# Side-chain replacements in a minibinder for the ATP synthase epsilon chain

The binder covered a surface of beta strands and adjoining loops on the bacterial ATP synthase epsilon chain, where nonpolar side chains lay among charged ones. It was a 94-residue minibinder with four helices.

Target sequence: MTTTFELKVLSPNRALPSFKARSAVLPGTLGYMTILPDHAAMIAELEAGEVVVEAQGAPAEHFFISGGYVEVDHNRVSVLADVVEKAKDINLAQAEAALSAAQAVLSSLTPDVDVEEANRVLRSAQARVQVARGSSQVKH

Starting binder sequence: RIRNGFARWLVRNFPPFVEDDPEIVDKMRQAAERVEEEIREGQRKGSPLPMEPVIAAIRESTRELRDLLREYVKRYPNNEDARNFLETLDELLS

Structure prediction before any mutation:
């Protein structure tokens, strides 16, 4: 008897197909958290980072998310993020360029820069590069 | 300042609608702010509320937003961003 939960990973302009998942690892603001079947009801903010989904009968899927939130209720798990990308689909050079651009914004702060948003963008760009590099490093 | 990822996600995706119908856009903004407040309350340390009622309240407020967005899409069917967002909210609530 296999225990799974329904996982939805949603972005503003599309919904990915749902997963029948055995586990999901999510980038919580206080550290990575693991969701298993029959997890208690929860709402948590997610920061930019890696989502790892272990589906029944398949290799783990790895995603980058740009932050968001998770809602867990009665074996239904919904992750909402601004950006969702499969780790293998991330172009590393583009990710490194986005990181450099985010760093430039913070190095030339003016009084009207939204520092919190600029830091969110920086953390997202950092995590995106890490996810892209980590997927290639797993084979080493 | 909006710090919650879901509320930030909602606010980030509203700007394409603002110019078309300020009254319904304002109602949608208010609904999104209510969702943010409910999520923040549910995440706050020491909250007296059990999580199940908090999640139910958030889902009800999200349905209100989805219903307003559905009305918006009926008025402005060529707004692709609004249609895509409606599809995502429908999936979230399904």
């Amino acid at each position: 008897m296999t225990t799974t939960f329904e996982l939805k990973v949603l972005s503003p302009n599309r919904a990915l197909p749902s997963f029948k998942a055995r586990s999901a690892v999510l980038p919580g603001t206080l550290g990575y958290m693991t969701i298993l079947p029959d997890h208690a009801a929860m709402i948590a903010e997610l920061e930019a980072g890696e989502v790892v989904v272990e589906a029944q009968g398949a290799p783990a899927e790895h995603f980058f998310i740009s932050g968001g939130y998770v809602e867990v209720d009665h074996n239904r798990v919904s992750v909402l993020a601004d950006v969702v990308e499969k780790a293998k689909d991330i172009n590393l050079a583009q990710a490194e360029a986005a990181l450099s651009a985010a760093q430039a914004v913070l190095s030339s702060l003016t009084p009207d820069v939204d520092v919190e948003e600029a830091n969110r963008v920086l953390r997202s760009a950092q995590a995106r590069v890490q996810v892209a590099r980590g997927s290639s490093q797993v084979k080493h | 300042r909006i710090r919650n990822g879901f509320a930030r996600w909602l606010v980030r995706n509203f700007p394409p609608f603002v110019e078309d119908d300020p009254e319904i856009v304002d109602k949608m903004r208010q609904a999104a702010e209510r969702v943010e407040e409910e999520i923040r309350e549910g995440q706050r340390k020491g909250s007296p509320l059990p999580m199940e009622p908090v999640i139910a309240a958030i889902r009800e407020s999200t349905r209100e937003l989805r219903d307003l967005l559905r009305e918006y899409v009926k008025r402005y069917p060529n707004n692709e961003d609004a249609r895509n967002f409606l599809e995502t909210l429908d999936e979230l609530l399904s």

None of these binders was made or assayed, so all structures and binding effects are predictions. Each mutant was built on the running best, initially the starting design, and compared with it.

## 1. M51F, I55E, L92F

With M51F, I55E and L92F applied, predicted binding was reduced. In binder helix 3, Met51 had rested on target Ala41 and Ile43, whereas Phe51 found no lasting partner. Glu55 gave up the packing of Ile55 and put a negative charge beside target Glu71 and Asp73, a likely source of repulsion. In helix 4, Phe92 kept the contacts with target Leu10 and Leu80 and added Ser78. The set was dropped.

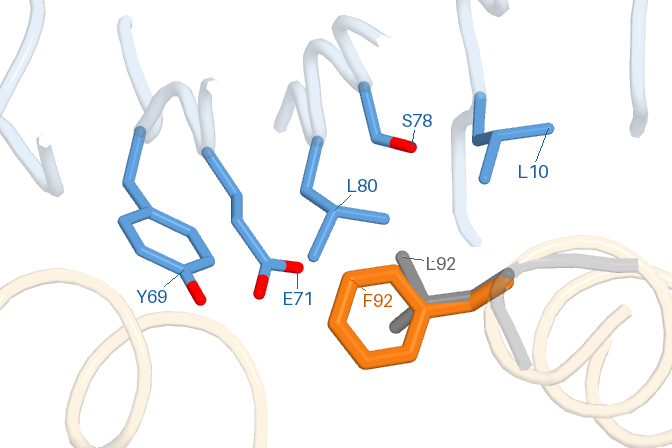
Binder replacement L92F near target Leu10, Ser78 and Leu80, with the old side chain gray, the new one orange and target residues blue. In every panel, a dashed line is a polar contact in that particular model; only those that persist from model to model count as bonds in the text.

## 2. N4F, Q43R, S94D

Relative to the running best, N4F, Q43R and S94D made the modelled interaction much weaker. Binder Asn4 had grazed target Glu45 and Tyr69, Gln43 in helix 2 had lain against target Ile43, and the terminal Ser94 had hydrogen-bonded to target Lys8. The mutant could not be placed reliably, so its contacts offered no explanation, and it was discarded.

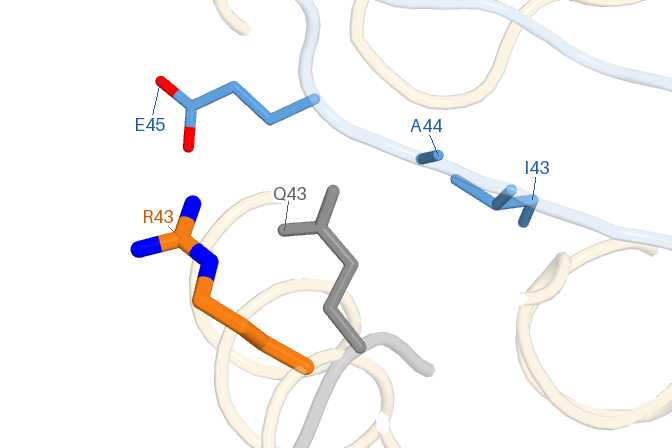
Q43R near target Ile43, Ala44 and Glu45, with the mutant overlaid on the earlier design's pose.

## 3. M51V, E91W

The M51V, E91W variant was predicted to be a far weaker binder than the running best. Its position on the target was uncertain. Valine may have been too short to reach target Ala41 and Ile43, or tryptophan too bulky where Glu91 of helix 4 had fitted against target Lys8, Leu10 and Ala15. Neither was kept.

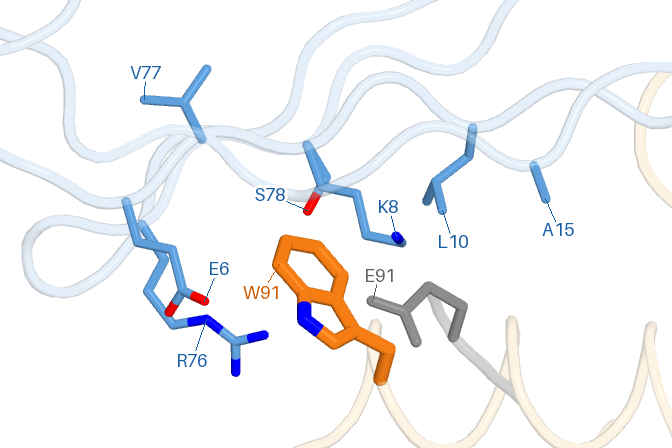
E91W among target Lys8, Leu10, Ala15 and Arg76.

## 4. I2F, G5P, T88V

Introduced into the running best, I2F, G5P and T88V produced a gain in computed binding. Binder position 2 held no stable contact before or after. In helix 1, Gly5 had only brushed target Glu45 and Gly68, but Pro5 packed against Tyr69, Leu80, Ala81 and Asp82. In helix 4, Val88 traded threonine's hydrogen bond to the target Ser11 backbone for packing on Leu10, Pro12, Asn13 and Arg14.

The added nonpolar contact plausibly outweighed that bond and a lost salt bridge between binder Arg59 and target Glu71, though no replacement was tested alone. All three were carried forward.

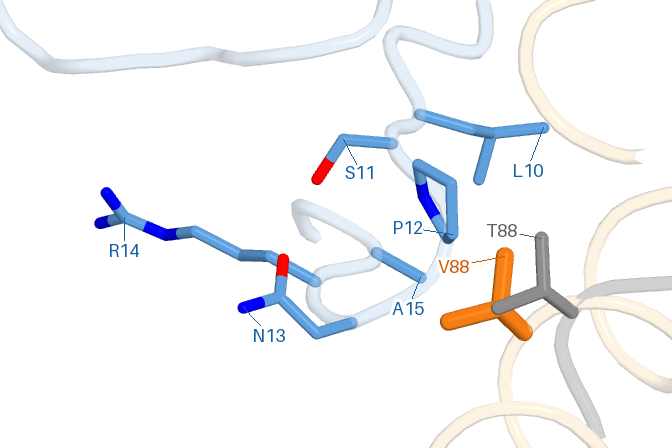
T88V beside the target segment from Leu10 to Ala15.

## 5. F6R, E52M, E91D

When F6R, E52M and E91D were applied, the predicted hold on the target weakened greatly. Phe6 in binder helix 1 had covered target Ser11, Pro12 and Leu80; Arg6 instead paired with Glu71. Position 52 moved from target Ala41 to Asp73 and His74. Asp91 formed a salt bridge with target Lys8 but left Leu10 and Ala15. The new ion pairs apparently could not repay the lost packing, and the set was dropped.

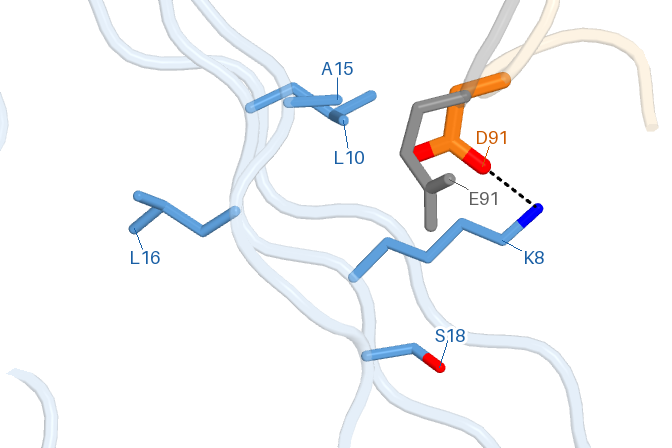
E91D near target Lys8, Leu10 and Ala15.

## 6. I55L

The binder bearing I55L was expected to engage the target more tightly than the running best did. Ile55 in helix 3 had touched target Ile43 and Asp73. Leu55 kept both and also reached Glu71, while nearby binder Met51 gained target Met42. Leucine branches farther from the backbone than isoleucine and favors helices, which may have seated this helix better. The gain belonged to this single replacement, which was retained.

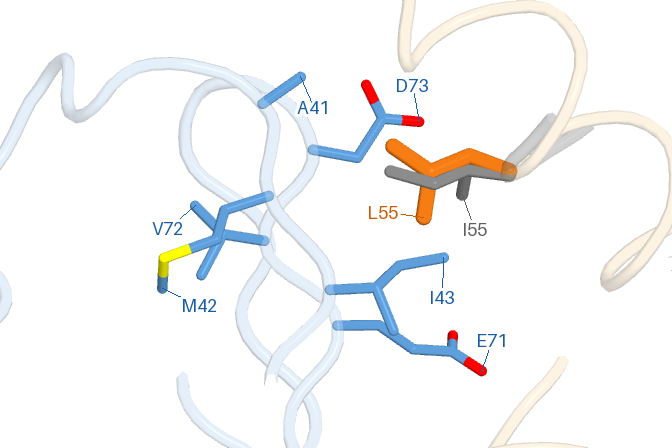
I55L facing target Ile43, Glu71 and Asp73.

## 7. E52D, R59L, E91D

With E52D, R59L and E91D applied, binding was presumably much reduced. Binder Glu52 had scarcely reached target Ala41, and Arg59 in helix 3 had paired with target Asp73 while lying near the like-charged Arg76. Leucine could not form that salt bridge, and the shorter Asp91 may again have left target Leu10 and Ala15. No dependable pose emerged to check either idea, and nothing was kept.

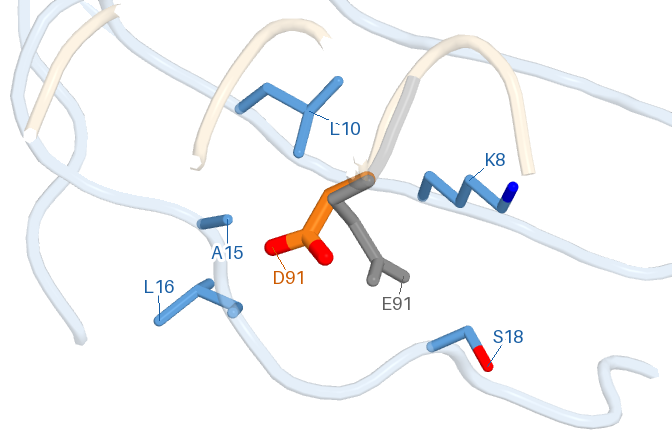
E91D near target Lys8, Leu10 and Ala15, with the mutant overlaid on the earlier design's pose.

## 8. R12L, S94R

Relative to the running best, R12L and S94R made the computed interaction weaker. Arg12 in binder helix 1 had formed a salt bridge with target Asp82, despite the nearby positive charge of Arg120; Leu12 held no contact. Arg94 gained a salt bridge with target Glu6 and kept a backbone hydrogen bond to Lys8, but lost serine's other bonds to Lys8 and Arg76. Either site could have caused the decline, and both replacements were dropped.

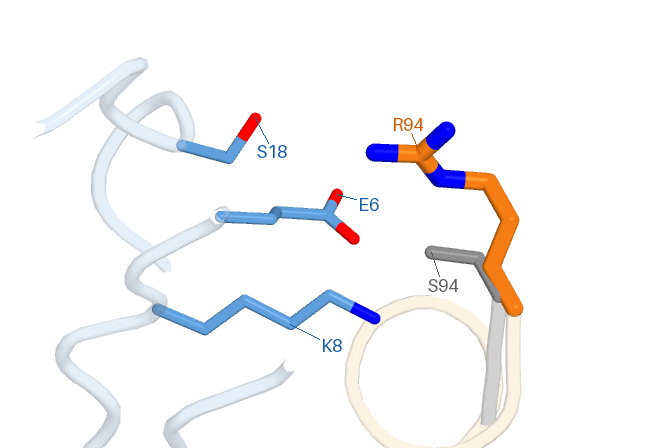
S94R near target Glu6, Lys8 and Ser18.

## 9. R12W, F85Y

The R12W, F85Y variant was modelled as a much weaker binder than the running best. Trp12, like leucine, lost the pairing with target Asp82 and found no substitute. In binder helix 4, Tyr85 lay on target Pro12 just as Phe85 had. The lost salt bridge was the visible change, although a cost from the added hydroxyl could not be excluded. The pair was discarded.

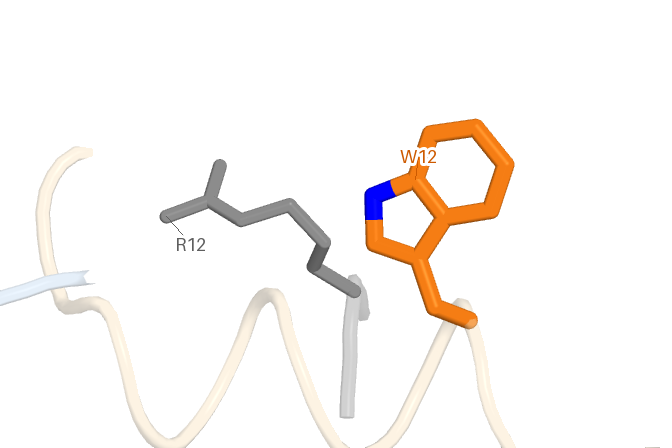
R12W with the old binder overlaid on the new pose, and no target residue close enough to draw.

## 10. R12Y, E52M, L55D

Introduced into the running best, R12Y, E52M and L55D produced a large loss in predicted binding. Tyr12 made no lasting contact, while Met52 gained a backbone-to-backbone hydrogen bond with target Ile43. Asp55 lost leucine's packing on target Ile43, Glu71 and Asp73, and binder Met51 came away from Ala41 and Ile43. As with glutamate earlier, an acid seemed ill suited to a site both nonpolar and negatively charged. None was retained.

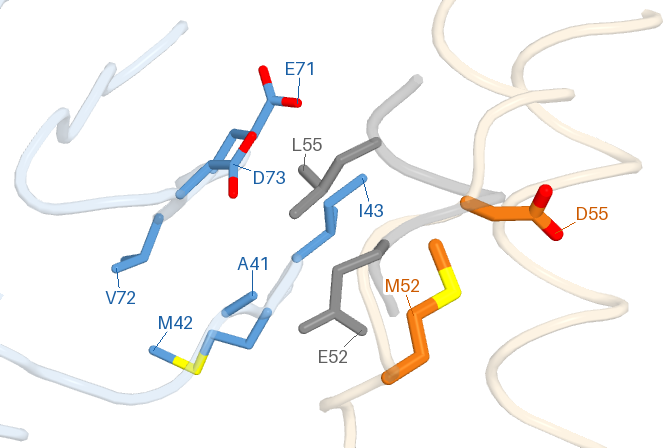
L55D and E52M near target Ala41, Ile43, Glu71 and Asp73.

## 11. N13S, M51Q, V54N

When N13S, M51Q and V54N were applied, modelled contact with the target weakened sharply. Binder Asn13 had touched target Pro12 and hydrogen-bonded to Asp82. In helix 3, Met51 had covered target Ala41, Met42 and Ile43, and Val54 had also met Ile43. All three positions lost their contacts, the polar amides probably being poor partners for that hydrophobic patch. The set was dropped.

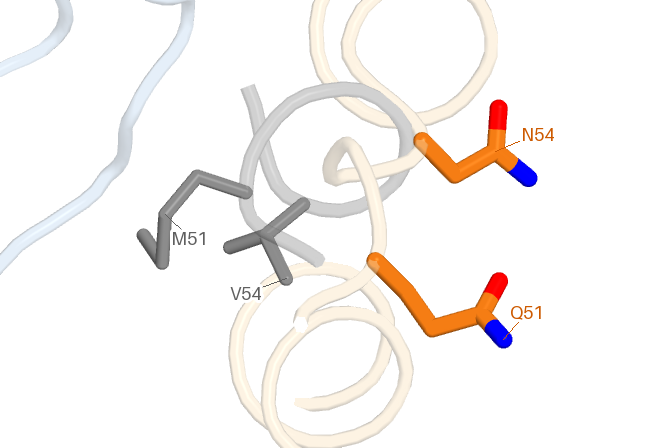
M51Q and V54N with the old binder overlaid on the new pose, and no target residue close enough to draw.

## 12. P5V, R59F

The binder bearing P5V and R59F was predicted to engage the target far less tightly than the running best did. It lacked the rigid ring of Pro5, which in the latest model had lain on target Ile43 and Tyr69, and the charge with which Arg59 had paired with target Asp73. Without a trustworthy pose, the two effects could not be told apart. Neither replacement was kept.

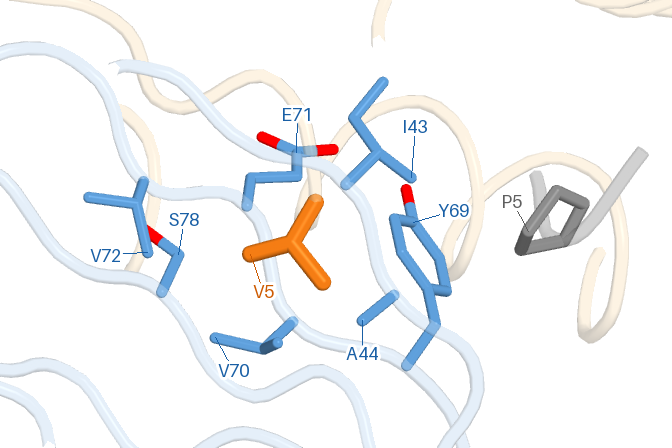
P5V near target Ile43, Tyr69 and Glu71, with the mutant overlaid on the earlier design's pose.

## 13. I39V, Q43M

With I39V and Q43M applied, computed binding was enhanced. Neither Ile39 nor Gln43, both in binder helix 2, had held a stable contact in the running best. Val39 now packed on target Tyr69, and Met43 lay across target Ile43, Glu45 and Tyr69. Binder Glu52 also gained target Ala41, and Val88 gained Ala15. A flexible nonpolar chain beside a compact one plausibly fitted the tyrosine ring and its neighbors better. Both were carried forward, their separate shares unknown.

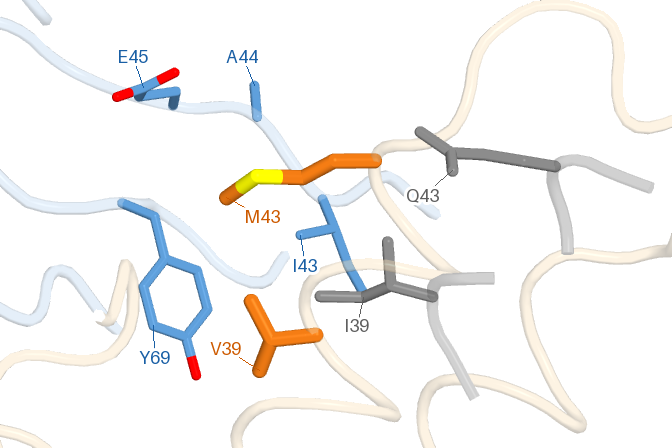
Q43M and I39V near target Ile43, Glu45 and Tyr69, with the old binder overlaid on the new pose.

## 14. F14R, E37G

Relative to the running best, F14R and E37G made the predicted interaction weaker. Binder position 14, in a loop, and position 37, in helix 2, had no persistent target contact before or after, so the contacts did not explain the result. Glycine in a helix, or charge in place of an aromatic ring, may have unsettled the binder's own fold. The pair was dropped.

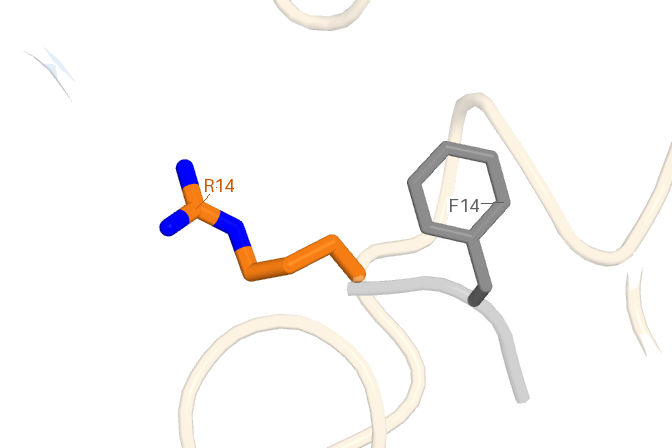
F14R with the old binder overlaid on the new pose, and no target residue close enough to draw.

## 15. G42Y, R59D

The G42Y, R59D variant was computed to be a far weaker binder than the running best. Tyr42 in helix 2 packed on target Ile43, which glycine had only skimmed. Asp59 removed a positive charge near target Arg76 but gained no partner. Elsewhere, binder Asn4 lost its hydrogen bond to target Tyr69, and Phe6 left Leu10 and Ser11. The bulky ring or the reversed charge may have shifted the binder, and both were discarded.

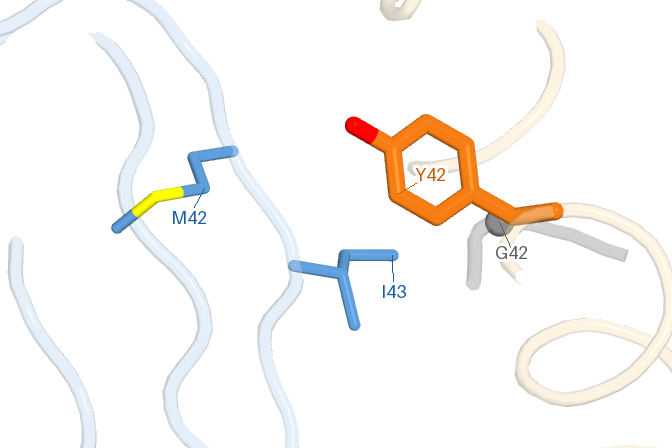
G42Y beside target Met42 and Ile43.

## 16. F14R, S94R

Introduced into the running best, F14R and S94R produced a loss in modelled binding. Binder Arg14 again stayed clear of the target. Arg94 kept the backbone hydrogen bonds to target Lys8 and Arg76, paired with Glu6 and bonded to Ser18, but replaced serine's side-chain bond to Lys8 with a like charge. That repulsion may have contributed, although each replacement had also appeared in an earlier losing mutant. Neither was kept.

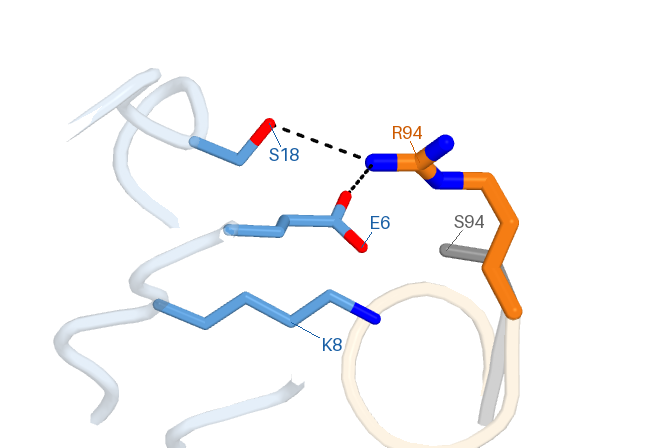
S94R near target Glu6, Lys8 and Ser18.

## What the predictions favored

The best design was mutant 13, which carried I2F, G5P, I39V, Q43M, I55L and T88V. It was predicted to bind far better than the starting design, with a confidently modelled interface.

Final binder sequence: RFRNPFARWLVRNFPPFVEDDPEIVDKMRQAAERVEEEVREGMRKGSPLPMEPVLAAIRESTRELRDLLREYVKRYPNNEDARNFLEVLDELLS

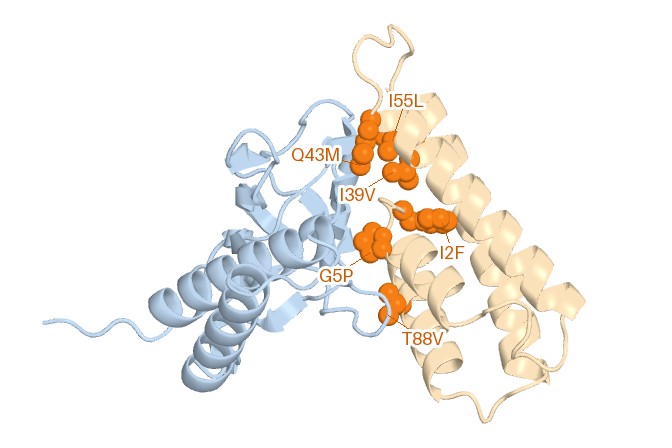
The whole final complex, with the target pale blue, the binder pale orange and side chains that differ from the start as orange spheres.

The predictions favored nonpolar side chains of moderate size over the target's hydrophobic patches. Binder Met51 and Leu55 covered the region around target Ala41 and Ile43, while Pro5, Val39 and Met43 gathered around Tyr69. Binder Phe6, Trp9, Phe85, Val88 and Leu92 shared the surface formed by target Leu10, Pro12 and Leu80. Only the preference for leucine over isoleucine at 55 was isolated; the rest were inferred from combined replacements.

Among polar residues, the models favored keeping binder Glu91 and Ser94 against target Lys8, and arginines within reach of target Glu45 and Asp82, supplied finally by Arg3 and Arg8. Every mutant replacing binder Arg12 or Arg59 fared worse, though neither kept a salt bridge in the final model.

The predictions argued against acids at binder position 55, polar residues at 51 and 54, and exchanging Met51 or Glu91 for shorter or bulkier side chains. New salt bridges did not rescue mutants that gave up nonpolar packing.